# Fitting an antibody to the thioredoxin domain of MAGT1

A surface that mixes exposed amides, loop backbone, aromatic rings and flexible positive side chains poses a chemical problem: a binder must compensate for the water it displaces from polar groups while also fitting the nonpolar ones. Here that surface belongs to the thioredoxin domain of human MAGT1, a subunit of dolichyl-diphosphooligosaccharide--protein glycosyltransferase, and the binder is an antibody Fv.

Target sequence: WTNKRPVIRMNGDKFRRLVKAPPRNYSVIVMFTALQLHRQCVVCKQADEEFQILANSWRYSSAFTNRIFFAMVDFDEGSDVFQMLNMNSAPTFINFPAKGKPKRGDTYELQVRGFSAEQIARWIADRTD

Starting design: VH: QVQLVQSGAEVKKPGASVKVSCKASGYTFIVYAIHWVRQAPGQGLEWMGYISPIFSIIKYNEKFRGKATMTSDTSASTAYMELSSLRSDDTAVYYCAREGPGTNYFAYWGQGTTVTVSS VL: DIVMTQSPSTLSASVGDRVTITCKASQDIEDYLAWYQQKPGKAPKLLISDADDLESGVPSRFSGSGSGTEFTLTISSLQPDDFATYFCQQGLNYPLTFGQGTKLEIK

Backbone model:
Amino acid sequence: WTNKRPVIRMNGDKFRRLVKAPPRNYSVIVMFTALQLHRQCVVCKQADEEFQILANSWRYSSAFTNRIFFAMVDFDEGSDVFQMLNMNSAPTFINFPAKGKPKRGDTYELQVRGFSAEQIARWIADRTD
Amino acid sequence: QVQLVQSGAEVKKPGASVKVSCKASGYTFIVYAIHWVRQAPGQGLEWMGYISPIFSIIKYNEKFRGKATMTSDTSASTAYMELSSLRSDDTAVYYCAREGPGTNYFAYWGQGTTVTVSS
Amino acid sequence: DIVMTQSPSTLSASVGDRVTITCKASQDIEDYLAWYQQKPGKAPKLLISDADDLESGVPSRFSGSGSGTEFTLTISSLQPDDFATYFCQQGLNYPLTFGQGTKLEIK
């Protein structure tokens, strides 16, 4: 992982190599989204803005660690990832832990908690202790 | 609070069609797919397919392809399923359902719509 | 299609009993299995996700276990409210498929 960009855009090949392939010693917070204009997903755009803020500011968080990376998969660039995960919704934030597969609490409840960077950061801190 | 409210019971003759509605509230409608599940009298549950408004994708269980037509109206936050060429073995309760976040399990269900096909 | 087979089809038990319902998948589904409770005239209610993860608000007397092809739902001390039909469902592959159901009757 390079620190050239705070959020790494992933296609299926990158997702398989960097997120799915064992072994890993890091967690990846992935935003699954659909940002193409014709899809008119206002909540996707709002979530993306907050995710960028979070990723850019994560190092100043009280929960900061070097073992968390931020990525995004857009449906129109990585639809094979959506198919692999049987994912039929967007936006969705999932924590892919270093060991094992995501559990229920590893999906951020956007409709309950909102999409503010602060709320997402609290969720990450709870999941990655 | 997430709610799915379905249209009322229908009694139809063989050969007719029926359109069941599922009005969603308590969440952003386009974000999640709406699934349809049927239950014939005294029988188990049978997944029929889903419609994903955000991706403009409809996936049918092949068993119901040609029988069921799924649509949605995002402005009304409503999903629809139309059953065509009704037969007596289409008599069932039809549920709409939504997945929990990040799962393929149904955390939220409509109350069900009974469709009865009789001569 | 992945076939889900439940046993028994009907189970009679008394209040306070420990009961176990099994679900077998026709192929390895890892832990992608849910359990539902359905009472007459009502929609199914999700009890357990991912084989062993109890849904919010579900009594702790319910538990799930298993992986691969064999799974169990256990009720540790049966209550009158637990009279219902129980279904398993695999969440790994489309079409999503359910077991045929287990009717739990209270003696």
């Amino acid at each position: 992982w390079t620190n050239k960009r705070p959020v790494i855009r992933m296609n299926g090949d990158k997702f398989r190599r960097l997120v799915k392939a064992p072994p890993r010693n890091y967690s990846v917070i992935v935003m699954f989204t659909a940002l193409q204009l014709h899809r008119q997903c206002v909540v996707c755009k709002q979530a993306d803005e907050e995710f960028q803020i979070l990723a850019n500011s994560w190092r100043y968080s009280s929960a900061f660690t070097n073992r968390i990376f931020f990525a995004m998969v857009d449906f129109d660039e990585g639809s094979d990832v959506f198919q692999m995960l049987n994912m039929n919704s967007a936006p969705t934030f999932i924590n892919f832990p270093a060991k094992g597969k995501p559990k229920r609490g590893d999906t951020y409840e956007l409709q309950v908690r909102g999409f503010s960077a602060e709320q997402i950061a609290r969720w990450i801190a709870d999941r990655t202790d | 609070q997430v709610q799915l409210v379905q249209s009322g019971a229908e009694v139809k003759k063989p050969g007719a069609s029926v359109k069941v509605s599922c009005k969603a509230s308590g969440y952003t409608f386009i974000v999640y797919a709406i699934h349809w599940v049927r239950q014939a009298p005294g029988q188990g549950l049978e997944w029929m397919g889903y419609i994903s408004p955000i991706f403009s994708i409809i996936k049918y269980n092949e068993k119901f392809r040609g029988k069921a037509t799924m649509t949605s109206d995002t402005s009304a936050s409503t999903a629809y399923m139309e059953l065509s060429s009704l037969r007596s073995d289409d008599t069932a309760v039809y549920y709409c359902a939504r997945e929990g976040p990040g799962t393929n399990y149904f955390a939220y269900w409509g109350q069900g719509t009974t469709v009865t096909v009789s001569s | 299609d992945i076939v889900m087979t439940q046993s028994p089809s009907t189970l009679s038990a008394s209040v306070g009993d420990r009961v176990t319902i099994t679900c077998k998948a026709s192929q390895d589904i890892e832990d992608y299995l849910a359990w539902y409770q359905q009472k007459p005239g009502k929609a199914p209610k999700l009890l357990i996700s991912d084989a062993d993860d109890l849904e919010s608000g579900v009594p702790s007397r319910f538990s799930g276990s298993g992986s691969g092809t064999e799974f169990t739902l256990t009720i540790s001390s049966l209550q009158p409210d637990d009279f219902a039909t129980y279904f398993c469902q695999q969440g790994l592959n489309y079409p999503l498929t359910f077991g045929q159901g287990t009717k739990l009757e209270i003696k």

All structures and binding outcomes here are computed predictions, untested by experiment. Binder residues carry H: (heavy chain) or L: (light chain), and target residues have no prefix. Numbering is sequential along each chain and follows no antibody scheme. Each round mutates the incumbent, the best design so far.

## Round 1

H:Phe55, in CDR-H2, lies against Phe75, Phe82 and the loop from Asn88 to Ala90. What would you expect H:F55T to do to binding, if anything?

Probably nothing: predicted binding is about the same, and the incumbent stays. Threonine keeps the Phe75 contact and a backbone hydrogen bond to Arg39. A new backbone bond between H:Ala33 and Asn88 may offset the lost packing.

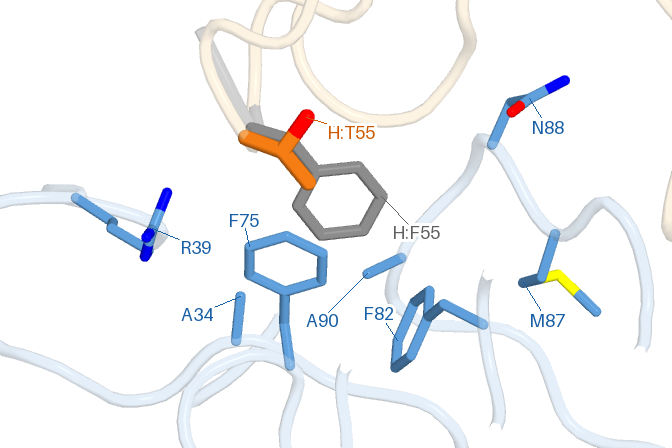
H:F55T near Arg39, Phe75 and Phe82, with the old side chain gray, the new one orange and target residues blue. The close-ups each come from a single predicted structure, whose polar contacts are dashed; the text goes by what most predictions agree on, which may be fewer bonds.

## Round 2

L:Asp31, in CDR-L1, forms a salt bridge with Lys101. Does L:D31W hurt binding?

Yes, predicted binding weakens. Tryptophan rests against Lys101 but cannot pair with its charge, and contacts gained elsewhere apparently fail to compensate.

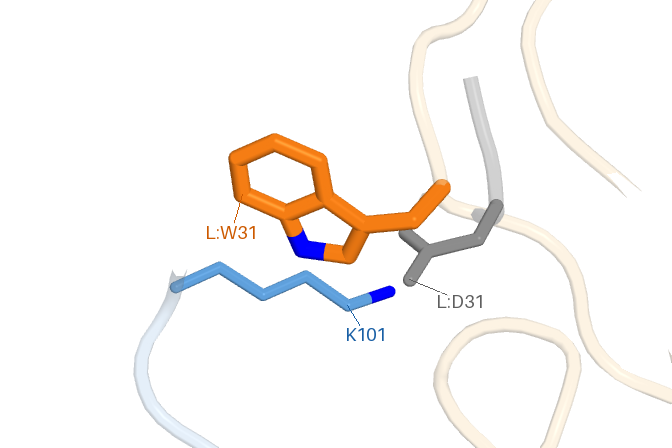
L:D31W beside Lys101.

## Round 3

H:Glu99, in CDR-H3, hydrogen-bonds to Asn88. True or false: the H:E99K variant and the incumbent bind about equally?

False; the variant is predicted to bind far worse. It has no reliable placement on the target, so new contacts are unknown. A long, positive side chain plausibly fits badly where a carboxylate accepted a hydrogen bond.

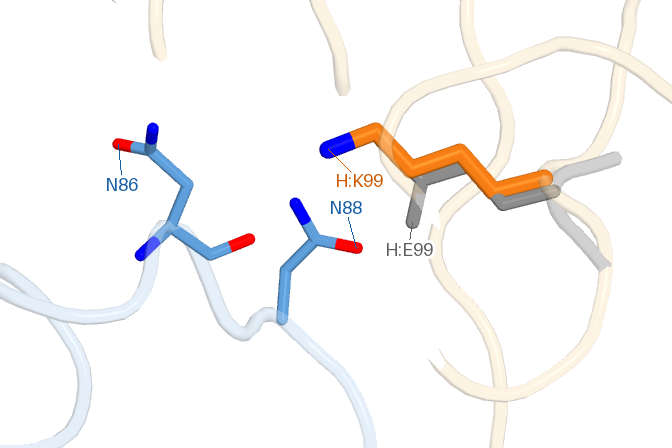
H:E99K with Asn86 and Asn88.

## Round 4

H:Thr28 bonds to Gln111 through side chain and backbone, H:Ile30 touches Cys41, and L:Glu55 forms a salt bridge with Arg104. Do H:T28Q, H:I30V and L:E55W give the target a stronger partner?

No, a far weaker one in the prediction. H:Gln28 touches Val43 but keeps only the backbone bond to Gln111, H:Val30 loses Cys41, and L:Trp55 meets Arg104 without a countercharge. Any of these losses could contribute.

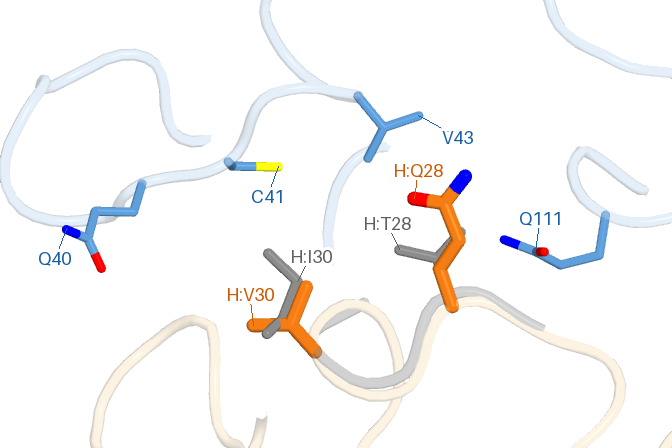
H:T28Q and H:I30V near Cys41, Val43 and Gln111.

## Round 5

H:Thr28 bonds to Gln111, H:Asn104 bonds to the Asn86 backbone, and L:Asp53 touches Arg104. Do H:T28N, H:N104S and L:D53Q strengthen or weaken the complex?

They greatly weaken the modelled complex, leaving its geometry uncertain. All the replacements are polar, but hydrogen bonds depend on reach and direction, which may no longer match.

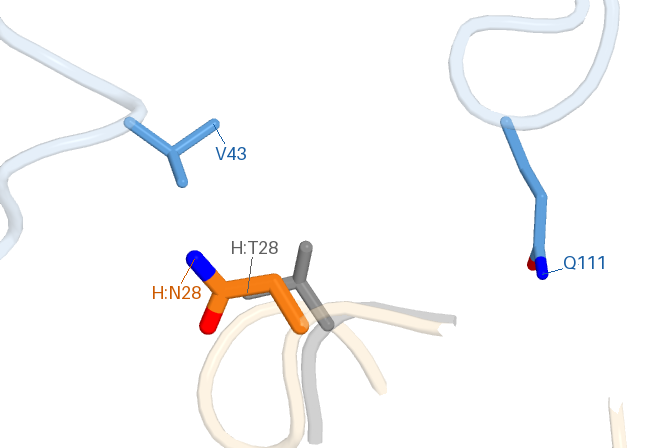
H:T28N with Val43 and Gln111.

## Round 6

H:Tyr27 touches Gln111, H:Ser52 bonds to the Asn88 backbone, and H:Ile54 sits against Ala34 and Cys41. What would you expect from H:Y27N, H:S52Y and H:I54V together?

Much weaker predicted binding, with no dependable bound structure. Crowding by tyrosine in a serine's space is one possible cause, though the other mutations cannot be excluded.

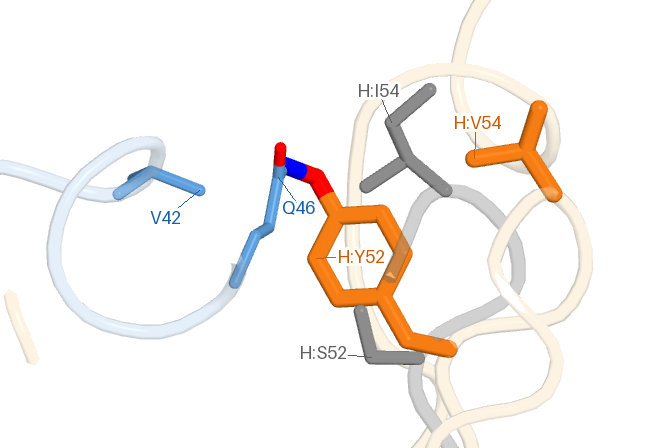
H:I54V and H:S52Y with Val42 and Gln46, the old binder superimposed on the new pose.

## Round 7

H:His35, in CDR-H1, hydrogen-bonds to Asn88. Does H:H35S hurt binding?

No, it is predicted to help, and this variant becomes the incumbent. Serine makes no lasting contact with the target, so the contacts do not explain the gain.

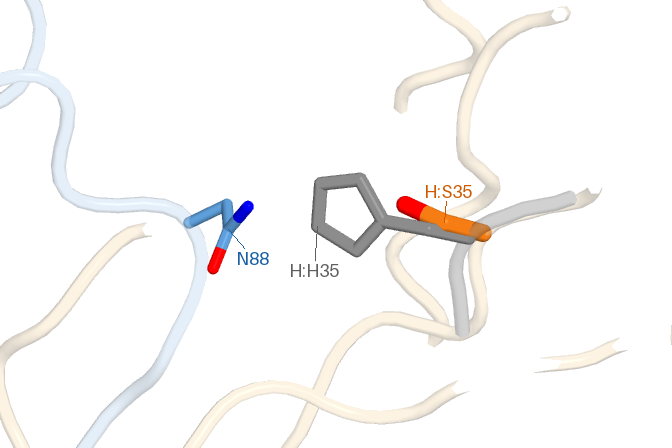
H:H35S beside Asn88.

## Round 8

H:Asn104 bonds to the Asn86 backbone, L:Asp31 pairs with Lys101, and L:Asp53 touches Arg104. Is it true that a variant with H:N104H, L:D31Y and L:D53W binds about as well as the incumbent?

True, by prediction, so the incumbent stays. Histidine preserves the Asn86 bond, tyrosine bonds to the Pro102 backbone, and tryptophan lies against Arg104. New bonds from L:Ser49 and L:Asp50 to Arg104 may help balance the lost salt bridge.

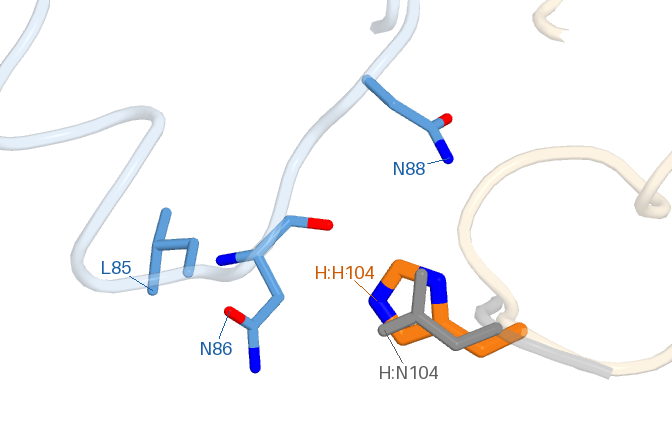
H:N104H with Leu85, Asn86 and Asn88.

## Round 9

H:Glu99 bonds to Asn88, while L:Asp53 touches Arg104 and L:Glu55 pairs with its charge. Do H:E99T, L:D53W and L:E55Y make a stronger partner?

No, the computed partner is weaker. H:Thr99 scarcely reaches Asn88, L:Trp53 keeps contact with Arg104, and L:Tyr55 loses it. The bond from H:Asn104 to Asn86 also disappears. Since the combination in round 8 tolerates L:D53W, the lost polar interactions are the likelier cause.

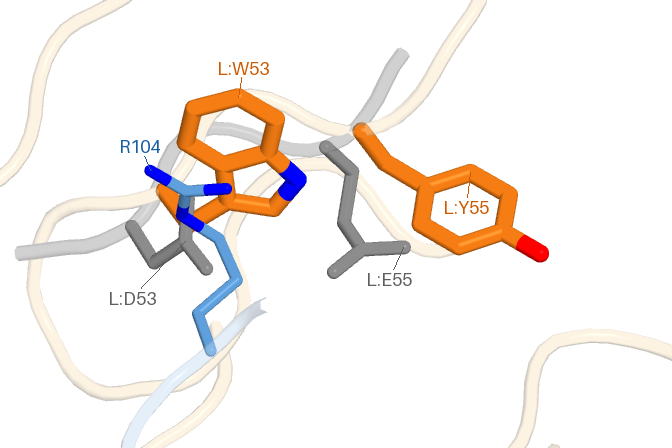
L:D53W and L:E55Y around Arg104.

## Round 10

H:Phe55 covers a patch including Phe75 and Phe82, while L:Asp53 and L:Glu55 meet Arg104. Do H:F55S, L:D53Y and L:E55D strengthen or weaken the complex?

They weaken it sharply in the prediction, and no trustworthy pose emerges. Serine may give up packing that even threonine retains, and aspartate may be too short for the salt bridge, but neither effect is isolated.

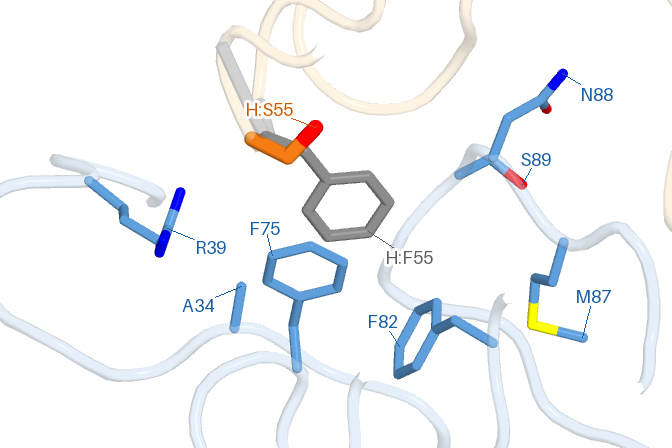
H:F55S with Arg39, Phe75, Phe82 and Asn88.

## Round 11

H:Tyr50 rests against Asn88, H:Gly102 grazes Thr107, and framework residue L:Ser49 grazes Arg104. How would you expect H:Y50S, H:G102E and L:S49N to affect binding?

Predicted binding falls steeply. H:Glu102 gains a salt bridge with Arg104 and a bond to Thr107, and L:Asn49 touches Arg104. However, the new glutamate sits near the negative Glu109, and H:Ser50 hardly reaches Asn88. Repulsion and lost contacts around Asn86 and Asn88 may outweigh the gains.

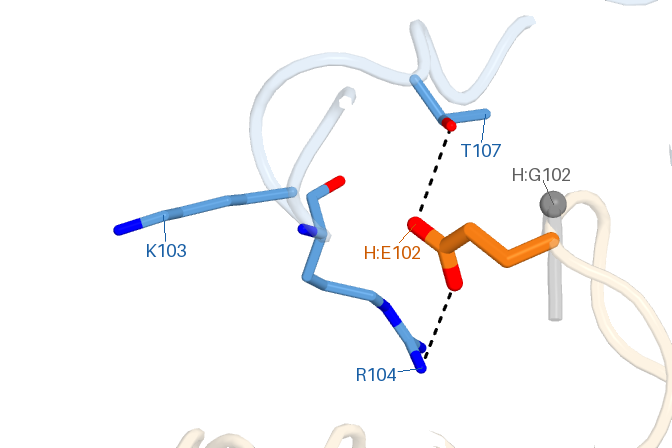
H:G102E among Lys103, Arg104 and Thr107.

## Round 12

L:Tyr32 brushes Lys101, L:Gly91 brushes Asn86, and L:Tyr94 touches Asn86 and bonds to Asn88. Do L:Y32K, L:G91N and L:Y94T hurt binding?

No, predicted binding is essentially unchanged, and the incumbent stays. L:Lys32 and L:Thr94 make no stable contact, but the L:Asn91 backbone bonds to Asn86 and H:Asn104 gains a bond to Asn88. This polar network seems able to exchange some partners.

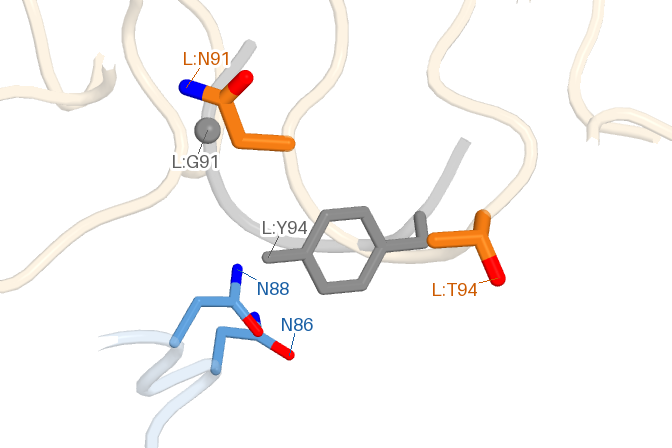
L:Y94T and L:G91N with Asn86 and Asn88.

## Round 13

H:Ala33 touches Asn88, L:Asp31 pairs with Lys101, and L:Tyr94 contacts Asn86 and Asn88. True or false: H:A33Q, L:D31Y and L:Y94T leave binding about the same?

False; predicted binding is far worse, with no convincing bound arrangement. Each light-chain mutation appears in an earlier tolerated combination, which casts suspicion on glutamine crowding Asn88, although the combination itself could be responsible.

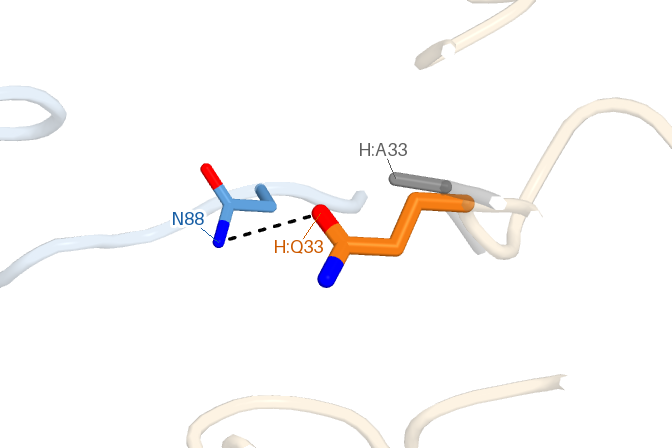
H:A33Q with Asn88.

## Round 14

H:Val31 touches Pro91 and shares a backbone bond with Ala90, H:Ser35 has no stable contact, and L:Tyr32 skims Lys101. Do H:V31T, H:S35H and L:Y32E give the target a stronger partner?

Yes, a stronger predicted partner, which becomes the incumbent. H:Thr31 keeps the Ala90 bond and adds one to Gln111, L:Glu32 forms a salt bridge with Lys101, and the restored H:His35 only brushes Asn88. Elsewhere, hydrogen bonds rearrange and H:Arg98 pairs with Glu109. Threonine offers a hydroxyl within valine's shape, and glutamate complements lysine, so both may contribute.

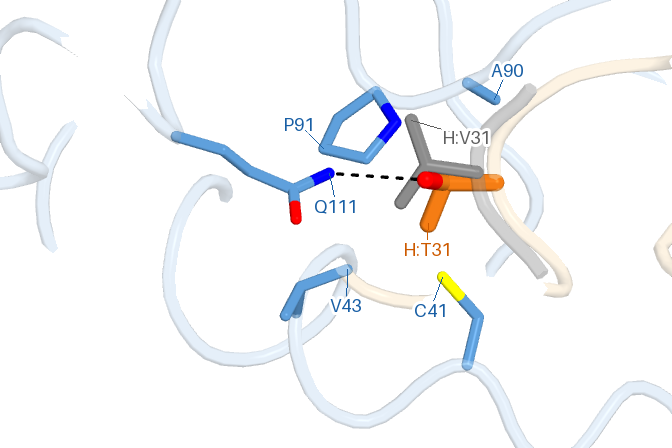
H:V31T with Ala90, Pro91 and Gln111.

## Round 15

H:Gly102 makes only glancing contacts, including with Thr92 and Thr107. Does H:G102N strengthen or weaken the complex?

Neither, in the prediction, so glycine stays. Asparagine reaches Arg104, but the salt bridge between H:Arg98 and Glu109 is lost along with some packing, perhaps an even trade.

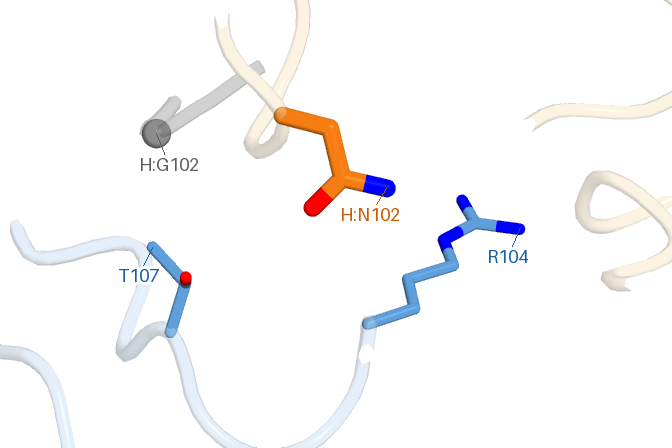
H:G102N with Arg104 and Thr107, the old binder superimposed on the new pose.

## Round 16

H:Gly100 and H:Thr103, in CDR-H3, have no stable target contacts, while L:Asp53 touches Arg104 and bonds to its backbone. What would you expect H:G100L, H:T103R and L:D53Y to do?

They strengthen predicted binding, and all are carried forward. Leucine and tyrosine lie against Arg104, H:Arg103 bonds to the Lys103 backbone, and L:Asp31 replaces L:Asp52 in a salt bridge with Lys103. The long stem and flat head of Arg104 offer packing surface, which may explain part of the shared gain.

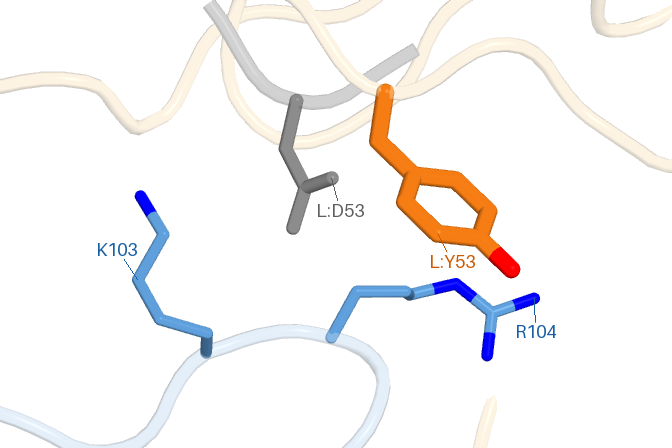
L:D53Y beside Lys103 and Arg104.

## Round 17

H:Ile58 has no lasting target contact, H:Glu99 bonds to Asn88, and the L:Leu92 backbone bonds to Asn86. Do H:I58T, H:E99T and L:L92F hurt binding?

No, computed binding is about equal, and the incumbent stays. H:Thr58 remains uninvolved and L:Phe92 keeps the backbone bond. H:Thr99 nearly loses Asn88, but H:His35 and H:Ser52 gain bonds to that residue. They may compensate, with help from a histidine that the round 9 variant lacks.

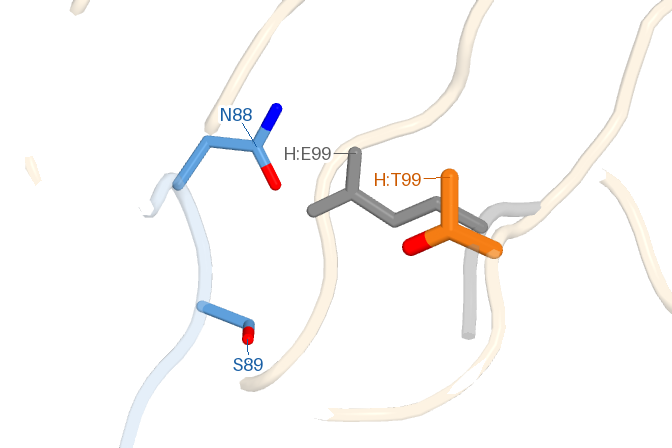
H:E99T with Asn88 and Ser89.

## Round 18

L:Tyr53 lies against Arg104. True or false: the L:Y53W variant and the incumbent bind about equally?

True, as modelled, so tyrosine stays. Tryptophan touches both Arg104 and Gly105, but the H:Thr28 side-chain bond to Gln111 and the L:Asp31 bridge to Lys103 disappear, possibly cancelling any benefit.

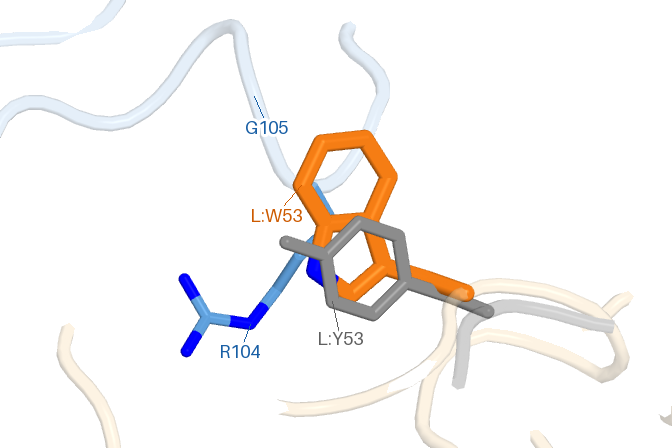
L:Y53W with Arg104 and Gly105.

## The best design

The round 16 variant ranks best, with a confidently modelled interface and far better predicted binding than the start. It differs from the start by H:V31T, H:G100L, H:T103R, L:Y32E and L:D53Y.

Final design: VH: QVQLVQSGAEVKKPGASVKVSCKASGYTFITYAIHWVRQAPGQGLEWMGYISPIFSIIKYNEKFRGKATMTSDTSASTAYMELSSLRSDDTAVYYCARELPGRNYFAYWGQGTTVTVSS VL: DIVMTQSPSTLSASVGDRVTITCKASQDIEDELAWYQQKPGKAPKLLISDADYLESGVPSRFSGSGSGTEFTLTISSLQPDDFATYFCQQGLNYPLTFGQGTKLEIK

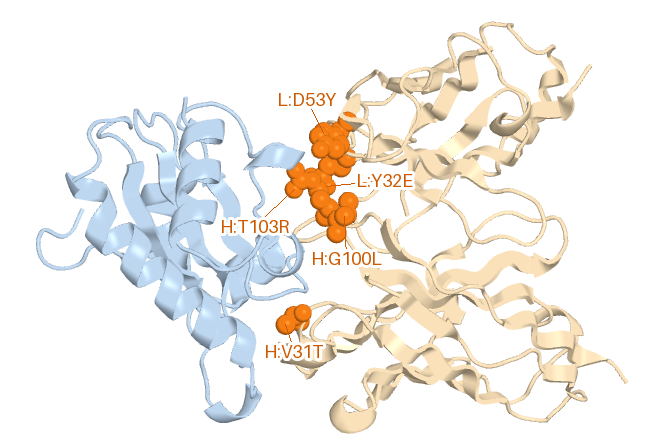
The final complex, with the target pale blue, the binder pale orange and side chains that differ from the start as orange spheres.

## What this target wants

Around Asn86 and Asn88, the predictions favor a close-fitting hydrogen-bond network, supplied by H:Tyr50, H:Glu99, L:Tyr94 and the backbones of H:Ala33 and L:Leu92. Some partners appear dispensable when neighbors take over. Lysine in place of H:Glu99 is strongly disfavored, and larger replacements for H:Ala33 or H:Ser52 occur only in much poorer combinations.

Along the basic stretch, they favor acids at L:Glu30, L:Asp31 and L:Glu32 facing Lys101. Arg104 takes both charge and packing: L:Glu55 supplies the acid, H:Leu100 an aliphatic surface, and L:Tyr53 a ring, for which tryptophan serves about equally. Every combination that replaces L:Glu55 fares worse. Acids still need careful placement, since one replacing H:Gly102 also approaches Glu109.

Elsewhere, the favored design offers small hydroxyl side chains, H:Thr28 and H:Thr31, to Gln111. Nonpolar H:Ile30 and H:Ile54 cover Cys41, while H:Phe55 and H:Ile57 cover Phe75, although threonine can stand in for H:Phe55 in the starting design with little predicted change.